Changing a minibinder's interface with a cytokinin phosphoribohydrolase

The starting design is a helical minibinder of 72 residues that lays its first two helices against the target, a cytokinin riboside 5'-monophosphate phosphoribohydrolase from Alphaproteobacteria. All structures and effects described here come from computation, and none has been confirmed by experiment.

Target sequence: MKLCVFCSASEKIDQKFKDIADETGRIMAKNNIGLVFGGGKLSMMGAVASSVTANGGHATGYIPGHLNESEGGHSDIEDIHIVDTMHTRKMHMAENSDGFLVLPGGFGSMDEFFEIMTWKQLGIHHKPIIIMNAHGYWEPLLKLMDHIIAHNFARPEHKNIFDVIQTPDELMKMLSKHERFKNI

Starting design: HMMTYEELRELFFKQLSKNLKRLIKKLNEAKRNGDSEDTIDYYQFETDAVLDYGAENYGEEYDELKDELMNE

Computed backbone of the complex, before any changes:
């Protein structure tokens, strides 16, 4: 079983968010959940991958060639694939994962979340999507989603597209609620 | 083996098309059975979203599929 993790590569963020990435990677490795990630070495993205491998787990990365050359791919990860574009990167990450986890992040993480949510709404996939609302970080986004529904730009049923957890230690219980993960 | 962009695009088209077939069937059943306005509105909303995405991202391929399904 593999989980695609969307998170930030920004370096100047609070350490508590990097600690979330580290603990998430530990929990995934402990439970034999492989990581699919963006292939980069910086900040939360690098931290989750390093945490998975340091704890005996497996990580698979997808990085566009220009980002691999300019920023460098994660040096400790052997299973890194060079892809053509950012769009192709997201398609590979989604196809090769059994579920999605959205950690605290910036506009890139929101782009990734909204695309994977839209694909699920459209029936392109049926995989679990989990938002990690660590330290209340995503609370404004959750309120925006309620606002969109309240104004009929989305249906009430669309709140069922994703689930919300507050801490990394809730991850395995949440995953076990989904048919794809019931035997973990 | 890593899938090509075209292979991924084709897989996504198949999933979108499968869901369109399901939604049209559900919408027609809801209308025939006299289901609530809310239920009909849900399936109509979902069908319209799939049609809009298909037209934007697949164009002619999607138009052929749409025409086939609407004539069943």
């Amino acid at each position: 079983m593999k989980l695609c993790v969307f998170c930030s590569a920004s370096e100047k963020i609070d350490q508590k968010f990097k600690d979330i990435a580290d603990e998430t990677g530990r929990i995934m490795a402990k439970n034999n959940i492989g990581l699919v990630f963006g292939g980069g070495k910086l900040s939360m993205m690098g931290a989750v991958a390093s945490s998975v491998t340091a704890n005996g787990g497996h990580a698979t990365g997808y990085i566009p060639g220009h980002l691999n050359e300019s920023e460098g791919g994660h040096s400790d990860i052997e299973d890194i694939h060079i892809v053509d574009t950012m769009h192709t990167r997201k398609m590979h990450m989604a196809e090769n994962s059994d579920g999605f986890l959205v950690l605290p992040g910036g506009f890139g993480s929101m782009d990734e979340f909204f695309e994977i949510m839209t694909w699920k709404q459209l029936g392109i996939h049926h995989k679990p999507i989990i938002i990690m609302n660590a330290h209340g970080y995503w609370e404004p986004l959750l309120k925006l989603m309620d606002h969109i529904i309240a104004h009929n730009f989305a249906r009430p049923e669309h709140k069922n597209i994703f689930d919300v957890i507050q801490t990394p230690d809730e991850l395995m219980k949440m995953l076990s609620k989904h048919e794809r993960f019931k035997n973990i | 083996h890593m899938m090509t962009y075209e292979e991924l695009r084709e897989l996504f088209f198949k999933q979108l098309s499968k869901n369109l077939k399901r939604l049209i069937k559900k919408l027609n059943e809801a209308k025939r059975n006299g289901d609530s306005e809310d239920t009909i509105d849900y399936y109509q909303f979902e069908t319209d979203a799939v049609l809009d995405y298909g037209a934007e991202n697949y164009g002619e391929e999607y138009d052929e599929l749409k025409d086939e399904l609407m004539n069943e």

The binder's opening loop lies by target His81 and His92. Its first helix runs past target Met91 and Glu95 toward Trp119 and the stretch from Leu122 to Ile124. Its second helix also meets that stretch and covers the target from Phe153 to His158. Each variant is built on, and compared with, the best design so far, called the template.

The variant p.Gln15Arg is a better predicted binder than the starting design. In the first helix, Gln15 only rests against target Ile124. Arginine keeps that contact, hydrogen bonds to the Ile124 backbone and forms a salt bridge with target Glu95. Its long, positively charged side chain can serve both partners, which probably explains the gain. This variant becomes the template.

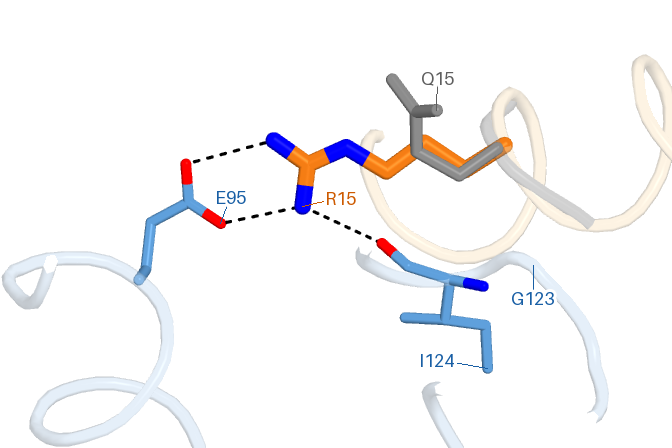
The change p.Gln15Arg beside target Glu95, Gly123 and Ile124, with the old side chain gray, the new one orange and target residues blue. Here and below, any dashes link polar atoms that lie close in one sampled model; the text counts only contacts that most of the models share.

Combining p.Tyr5Arg, p.Arg9Tyr, p.Phe12Asp and p.Glu46His gives a far poorer predicted binder, with no reliable placement on the target. In the template, Tyr5 lies on target Met91, Arg9 grazes it, and Glu46 hydrogen bonds to target Gln121 and His158. Phe12 sits against target Met91, Trp119 and Ile124. A charged aspartate would suit that greasy patch badly, although the loss cannot be assigned to one change.

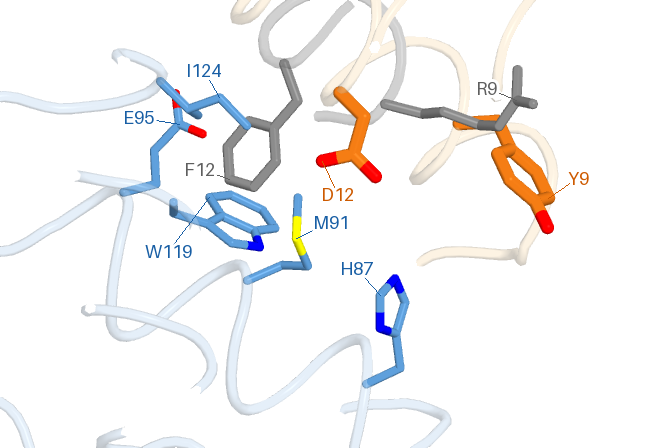
The changes p.Phe12Asp and p.Arg9Tyr with target His87, Met91, Glu95, Trp119 and Ile124.

With p.Leu16Met, p.Phe45Lys, p.Glu46Gln and p.Tyr53Pro, the design is a much poorer predicted binder and has no dependable pose. Leu16 normally touches target Ile124, while Phe45 covers target Phe153, Ala154, Arg155 and His158. Tyr53 hydrogen bonds to target Trp119 and leans on Leu122 and Ile124. The variant removes both rings and the charge of Glu46, and proline may also distort the second helix.

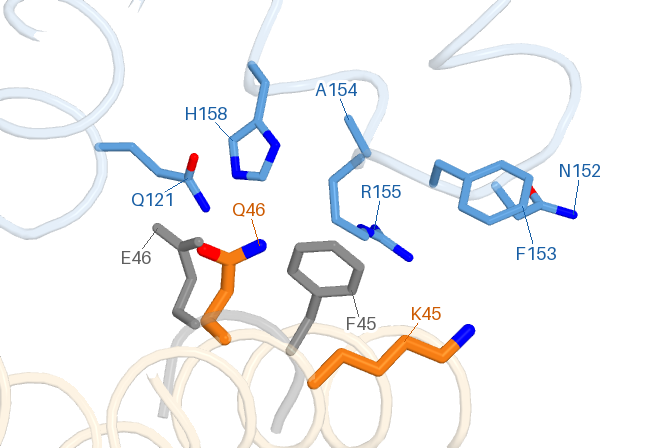
The changes p.Phe45Lys and p.Glu46Gln, laid onto the template's pose, near target Gln121, Phe153, Arg155 and His158.

The set p.Leu8Phe, p.Phe12Tyr, p.Arg15Ala and p.Phe45Tyr makes a poorer predicted binder. Phe8 still meets target Met91, His92 and Glu95, and Tyr12 keeps the partners of Phe12. Alanine at 15 touches target Ile124 but cannot make arginine's salt bridge or hydrogen bond, a likely part of the cost. Tyr45 gains a hydrogen bond to the backbone of target Phe153 but no longer packs against that residue or Ala154. Elsewhere, binder Tyr5 reaches target Thr88, and binder Leu11 leaves Glu95.

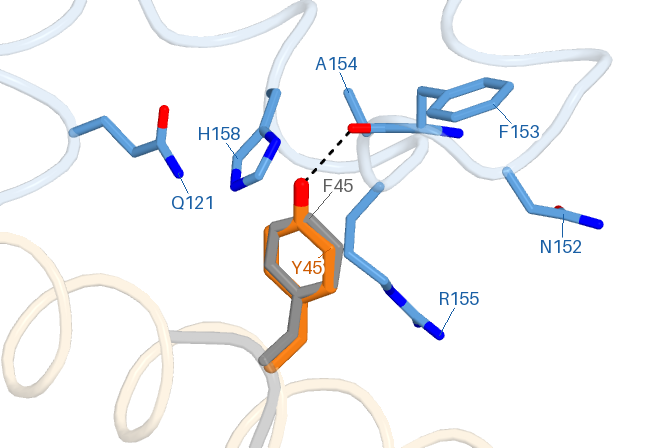
The change p.Phe45Tyr among target Phe153, Ala154, Arg155 and His158.

A variant carrying p.Leu8Glu, p.Arg9Thr, p.Leu16Ile and p.Phe45Leu is a far poorer predicted binder. Glu8 adds a hydrogen bond to target His92 but loses contact with Glu95, whose charge it shares. Thr9 and Ile16 keep much the same contacts as before. Leu45 retains only target Arg155, suggesting that leucine cannot cover the surface a ring does. Binder Tyr53 also loses its bond to target Trp119, and binder Leu11 its contact with Glu95.

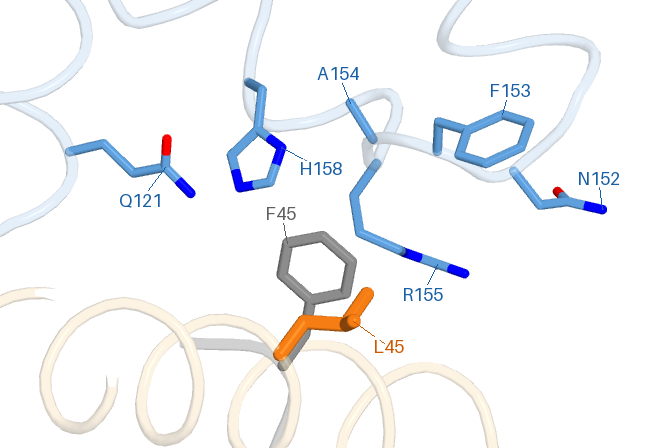
The change p.Phe45Leu with target Phe153, Ala154, Arg155 and His158.

Together, p.Arg9Trp, p.Phe45Lys, p.Glu46Gln and p.Tyr53Ile yield a much poorer predicted binder that finds no convincing position on the target. Tryptophan adds bulk at a site that only skims target Met91, and the second helix again loses the rings at 45 and 53 and the charge at 46. No proline is involved this time, so disrupted contacts may be enough to explain the result.

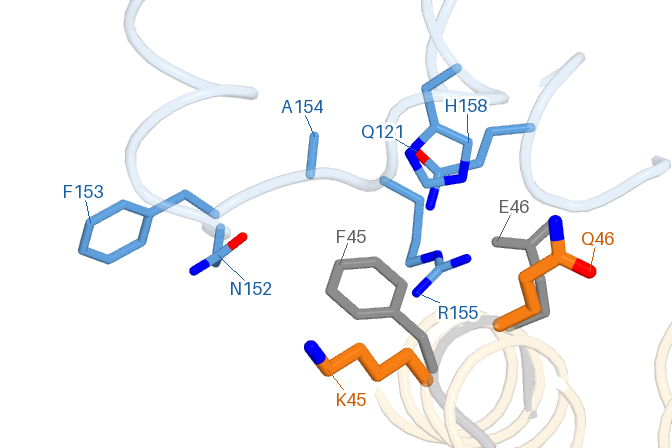
The changes p.Phe45Lys and p.Glu46Gln, overlaid on the template's pose, with target Gln121, Ala154, Arg155 and His158.

The single change p.Tyr42Phe gives a comparable predicted binder. Either ring lies from the second helix against target Arg155 and Glu157, so the tyrosine hydroxyl appears dispensable. The template keeps Tyr42.

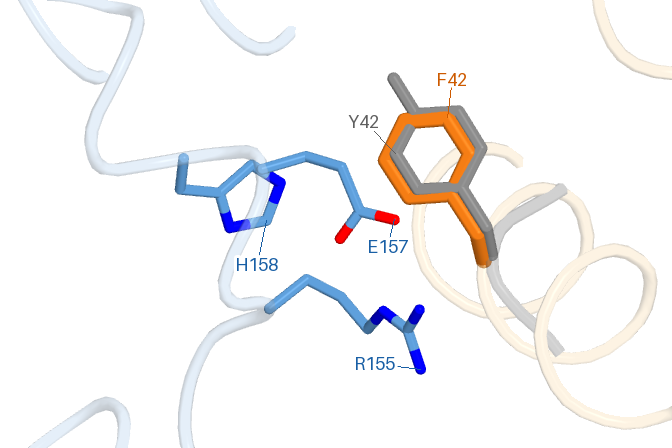
The change p.Tyr42Phe beside target Arg155, Glu157 and His158.

Introducing p.Arg15Gln, p.Asn19Gln, p.Glu46Asp and p.Tyr53Ser produces a far poorer predicted binder whose placement is uncertain. In the template, Asn19 hydrogen bonds to the backbone of target Leu122 and rests on Gly123. Hydrogen bonds depend on reach, so lengthening this residue and shortening Glu46 could disturb bonds on both helices. The variant also gives up the charge of Arg15 and the ring of Tyr53.

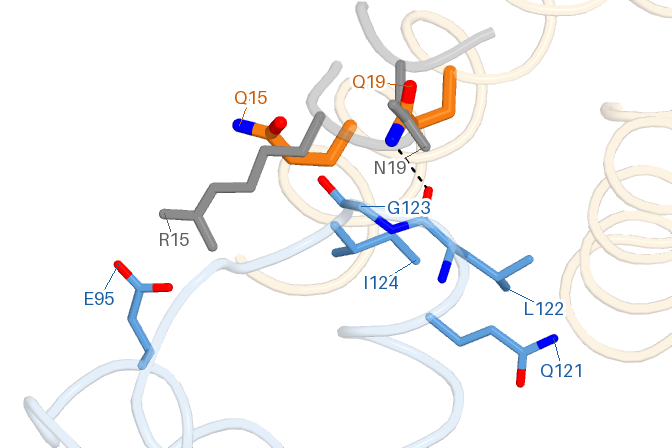
The changes p.Asn19Gln and p.Arg15Gln near target Glu95, Leu122, Gly123 and Ile124.

The combination p.Met2Leu, p.Ser17Val, p.Tyr42Phe and p.Lys66Phe is a better predicted binder. In the opening loop, Leu2 keeps target His81 and His92 but drops methionine's contacts with Tyr62 and Val83. Phe42 sits as tyrosine did, and neither position 17 nor position 66, in the third helix, has a lasting target contact before or after. Binder Asp38 gains a backbone hydrogen bond to target Arg155, which may help, but the contacts do not reveal which change is responsible. All four pass into the new template.

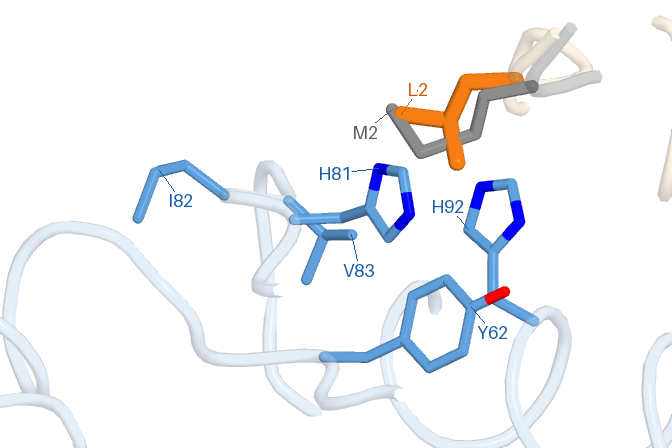
The change p.Met2Leu with target Tyr62, His81, Val83 and His92.

With p.Glu56Arg, the design is an equivalent predicted binder, and the template is unchanged. Neither side chain at this second-helix position holds a contact with the target, which is probably why reversing the charge matters so little.

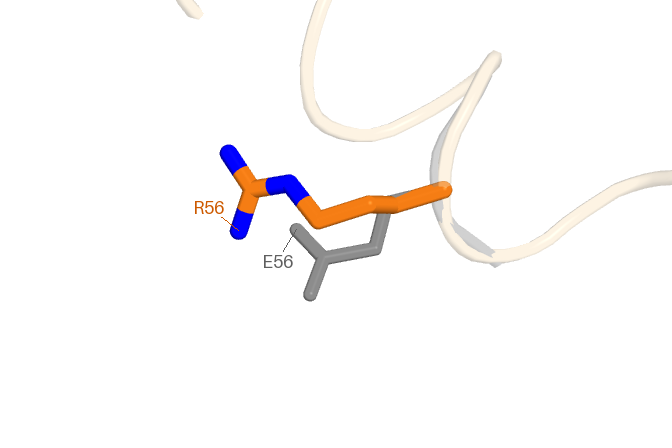
The change p.Glu56Arg, with no target residue near enough to draw.

The variant p.Phe45Trp is about as good a predicted binder as the template. Tryptophan covers target Phe153, Ala154, Arg155 and His158, just as phenylalanine does. The site seems to accept a larger aromatic face without rewarding it, and Phe45 stays.

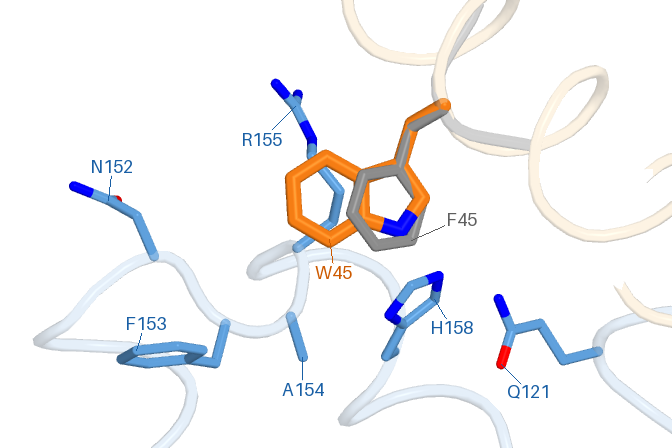
The change p.Phe45Trp against target Phe153, Ala154, Arg155 and His158.

Making p.Glu72Gln leaves a similar predicted binder and is not carried forward. This residue ends the binder chain and has no persistent target contact, charged or neutral.

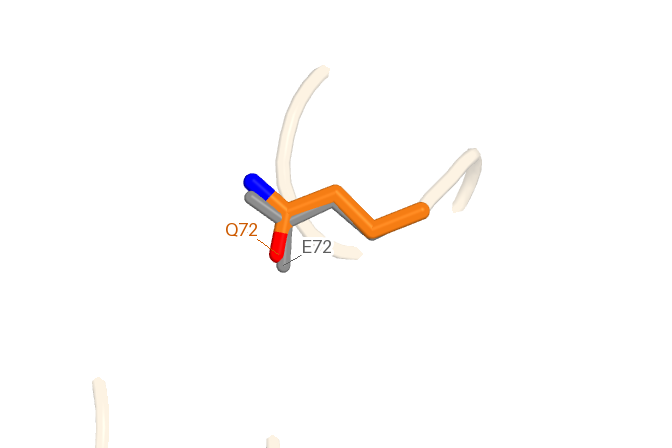
The change p.Glu72Gln, too far from the target for any of its residues to appear.

The change p.Tyr5Val results in a comparable predicted binder. Near the start of the first helix, Tyr5 now lies on target His87 and Met91, whereas valine meets Thr88. Binder Met3 also loses its backbone hydrogen bond to target His92. This edge of the interface apparently tolerates rearrangement, and the template retains tyrosine.

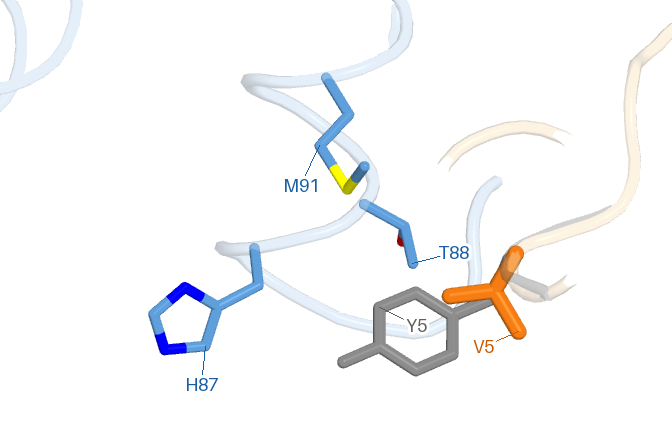
The change p.Tyr5Val near target His87, Thr88 and Met91.

A design with p.Tyr5Asn, p.Phe12Leu, p.Leu16Ile and p.Phe42Tyr is a much poorer predicted binder. Asn5 only brushes target Thr88 and Met91, and Leu12 keeps Trp119 and Ile124 but no longer reaches Met91. Ile16 still meets target Ile124, and Tyr42 restores a ring that earlier served about as well as phenylalanine. Thinner coverage of Met91 is a plausible cause, though the branched isoleucine might also fit its helix less well.

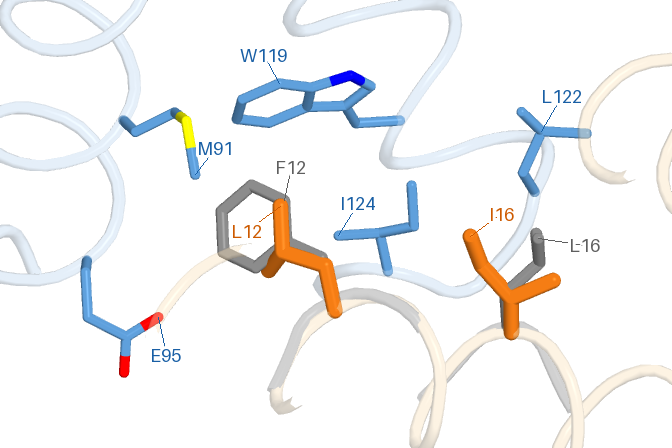
The changes p.Phe12Leu and p.Leu16Ile with target Met91, Trp119, Leu122 and Ile124.

On its own, p.Val50Tyr makes a far poorer predicted binder. Val50, in the second helix, fits against target Leu122, yet the much larger tyrosine hardly contacts it. Binder Leu16 and Asn19 now pack against Leu122, and binder Tyr53 reaches target Thr118. These shifts suggest that the ring does not fit and forces its neighbors to rearrange. Gaining contacts does not necessarily improve an interface.

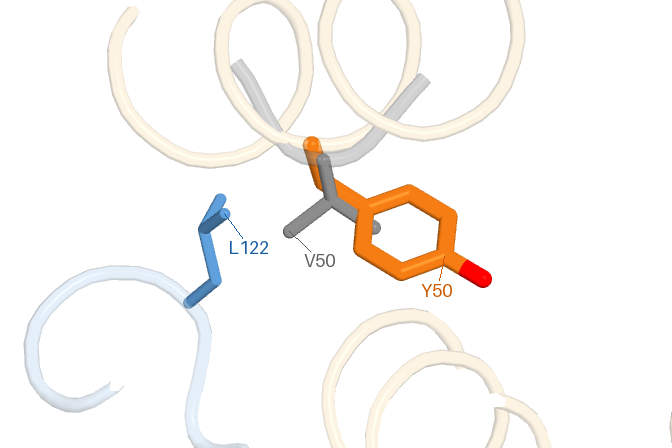
The change p.Val50Tyr next to target Leu122.

The changes p.Arg9Gln, p.Leu11Met, p.Asp38Gly and p.Phe45Arg add up to a poorer predicted binder. Gln9 settles onto target Met91, and Met11 keeps leucine's contact with target Glu95. Gly38 removes a negative charge near target Glu157, but it also gives up the salt bridge and backbone hydrogen bond to Arg155. Arg45 bonds to the backbone of target Asn152 and touches Arg155, while leaving Phe153, Ala154 and His158. The reduced hold on this target loop probably outweighs the gains.

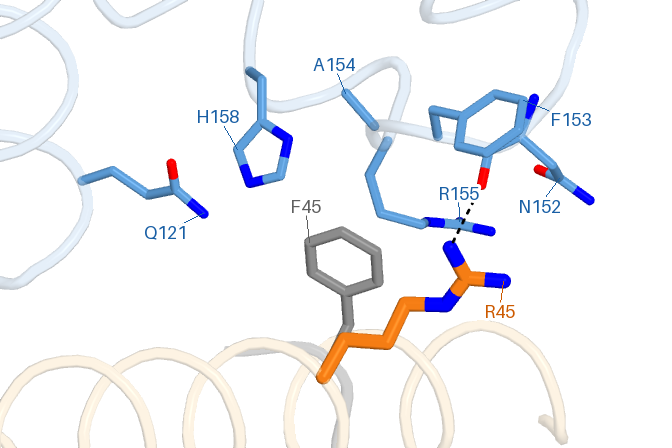
The change p.Phe45Arg with target Asn152, Phe153, Arg155 and His158.

The variant p.Asp41Glu is an equivalent predicted binder. In the second helix, Asp41 formed a salt bridge with target Arg155 in the starting design but only grazes it in this template. The longer glutamate restores the bridge, perhaps to little effect because binder Asp38 already pairs with that arginine. Asp41 remains.

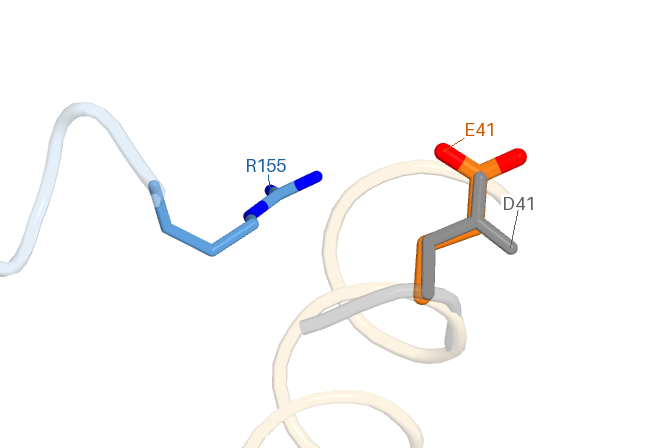
The change p.Asp41Glu beside target Arg155.

With p.Phe42Asn, the design is a poorer predicted binder. Phenylalanine lies across target Arg155 and Glu157, whereas the short asparagine scarcely reaches either. Since tyrosine and phenylalanine perform alike here, a broad ring seems to matter more than a polar group, even against charged residues. The template keeps Phe42.

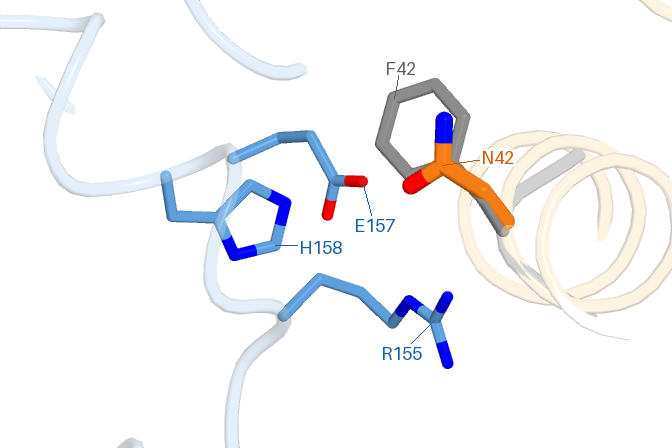
The change p.Phe42Asn near target Arg155, Glu157 and His158.

The best design overall carries p.Met2Leu, p.Gln15Arg, p.Ser17Val, p.Tyr42Phe and p.Lys66Phe. It is a far better predicted binder than the starting design, and its interface is modelled with confidence.

Final design: HLMTYEELRELFFKRLVKNLKRLIKKLNEAKRNGDSEDTIDFYQFETDAVLDYGAENYGEEYDELFDELMNE

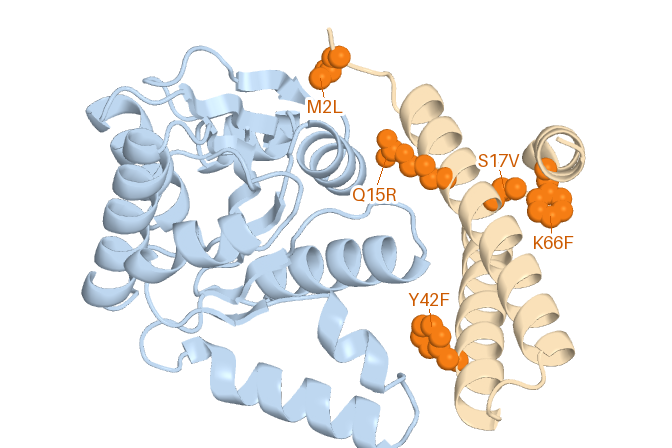
The whole final complex, with the target pale blue, the binder pale orange and side chains that differ from the start as orange spheres.

For this target, the predictions favor arginine at binder position 15, bridging target Glu95 and the Ile124 backbone. They favor an aromatic ring at 42 against target Arg155 and Glu157, and a compact nonpolar residue such as valine at 50 against target Leu122. At 45, phenylalanine or tryptophan covers the target surface around Phe153 and His158.

They also support keeping binder Phe12 on target Met91, Trp119 and Ile124, with Leu8 and Leu16 alongside, and preserving the polar contacts of binder Asn19, Asp38, Glu46 and Tyr53. That evidence is less direct, because these residues changed only in groups. Binder positions 5, 41, 56 and 72 tolerate the single changes tried. The predictions argue against a bulky ring at 50, a short polar residue at 42, and combinations that strip aromatic side chains from 12, 45 or 53.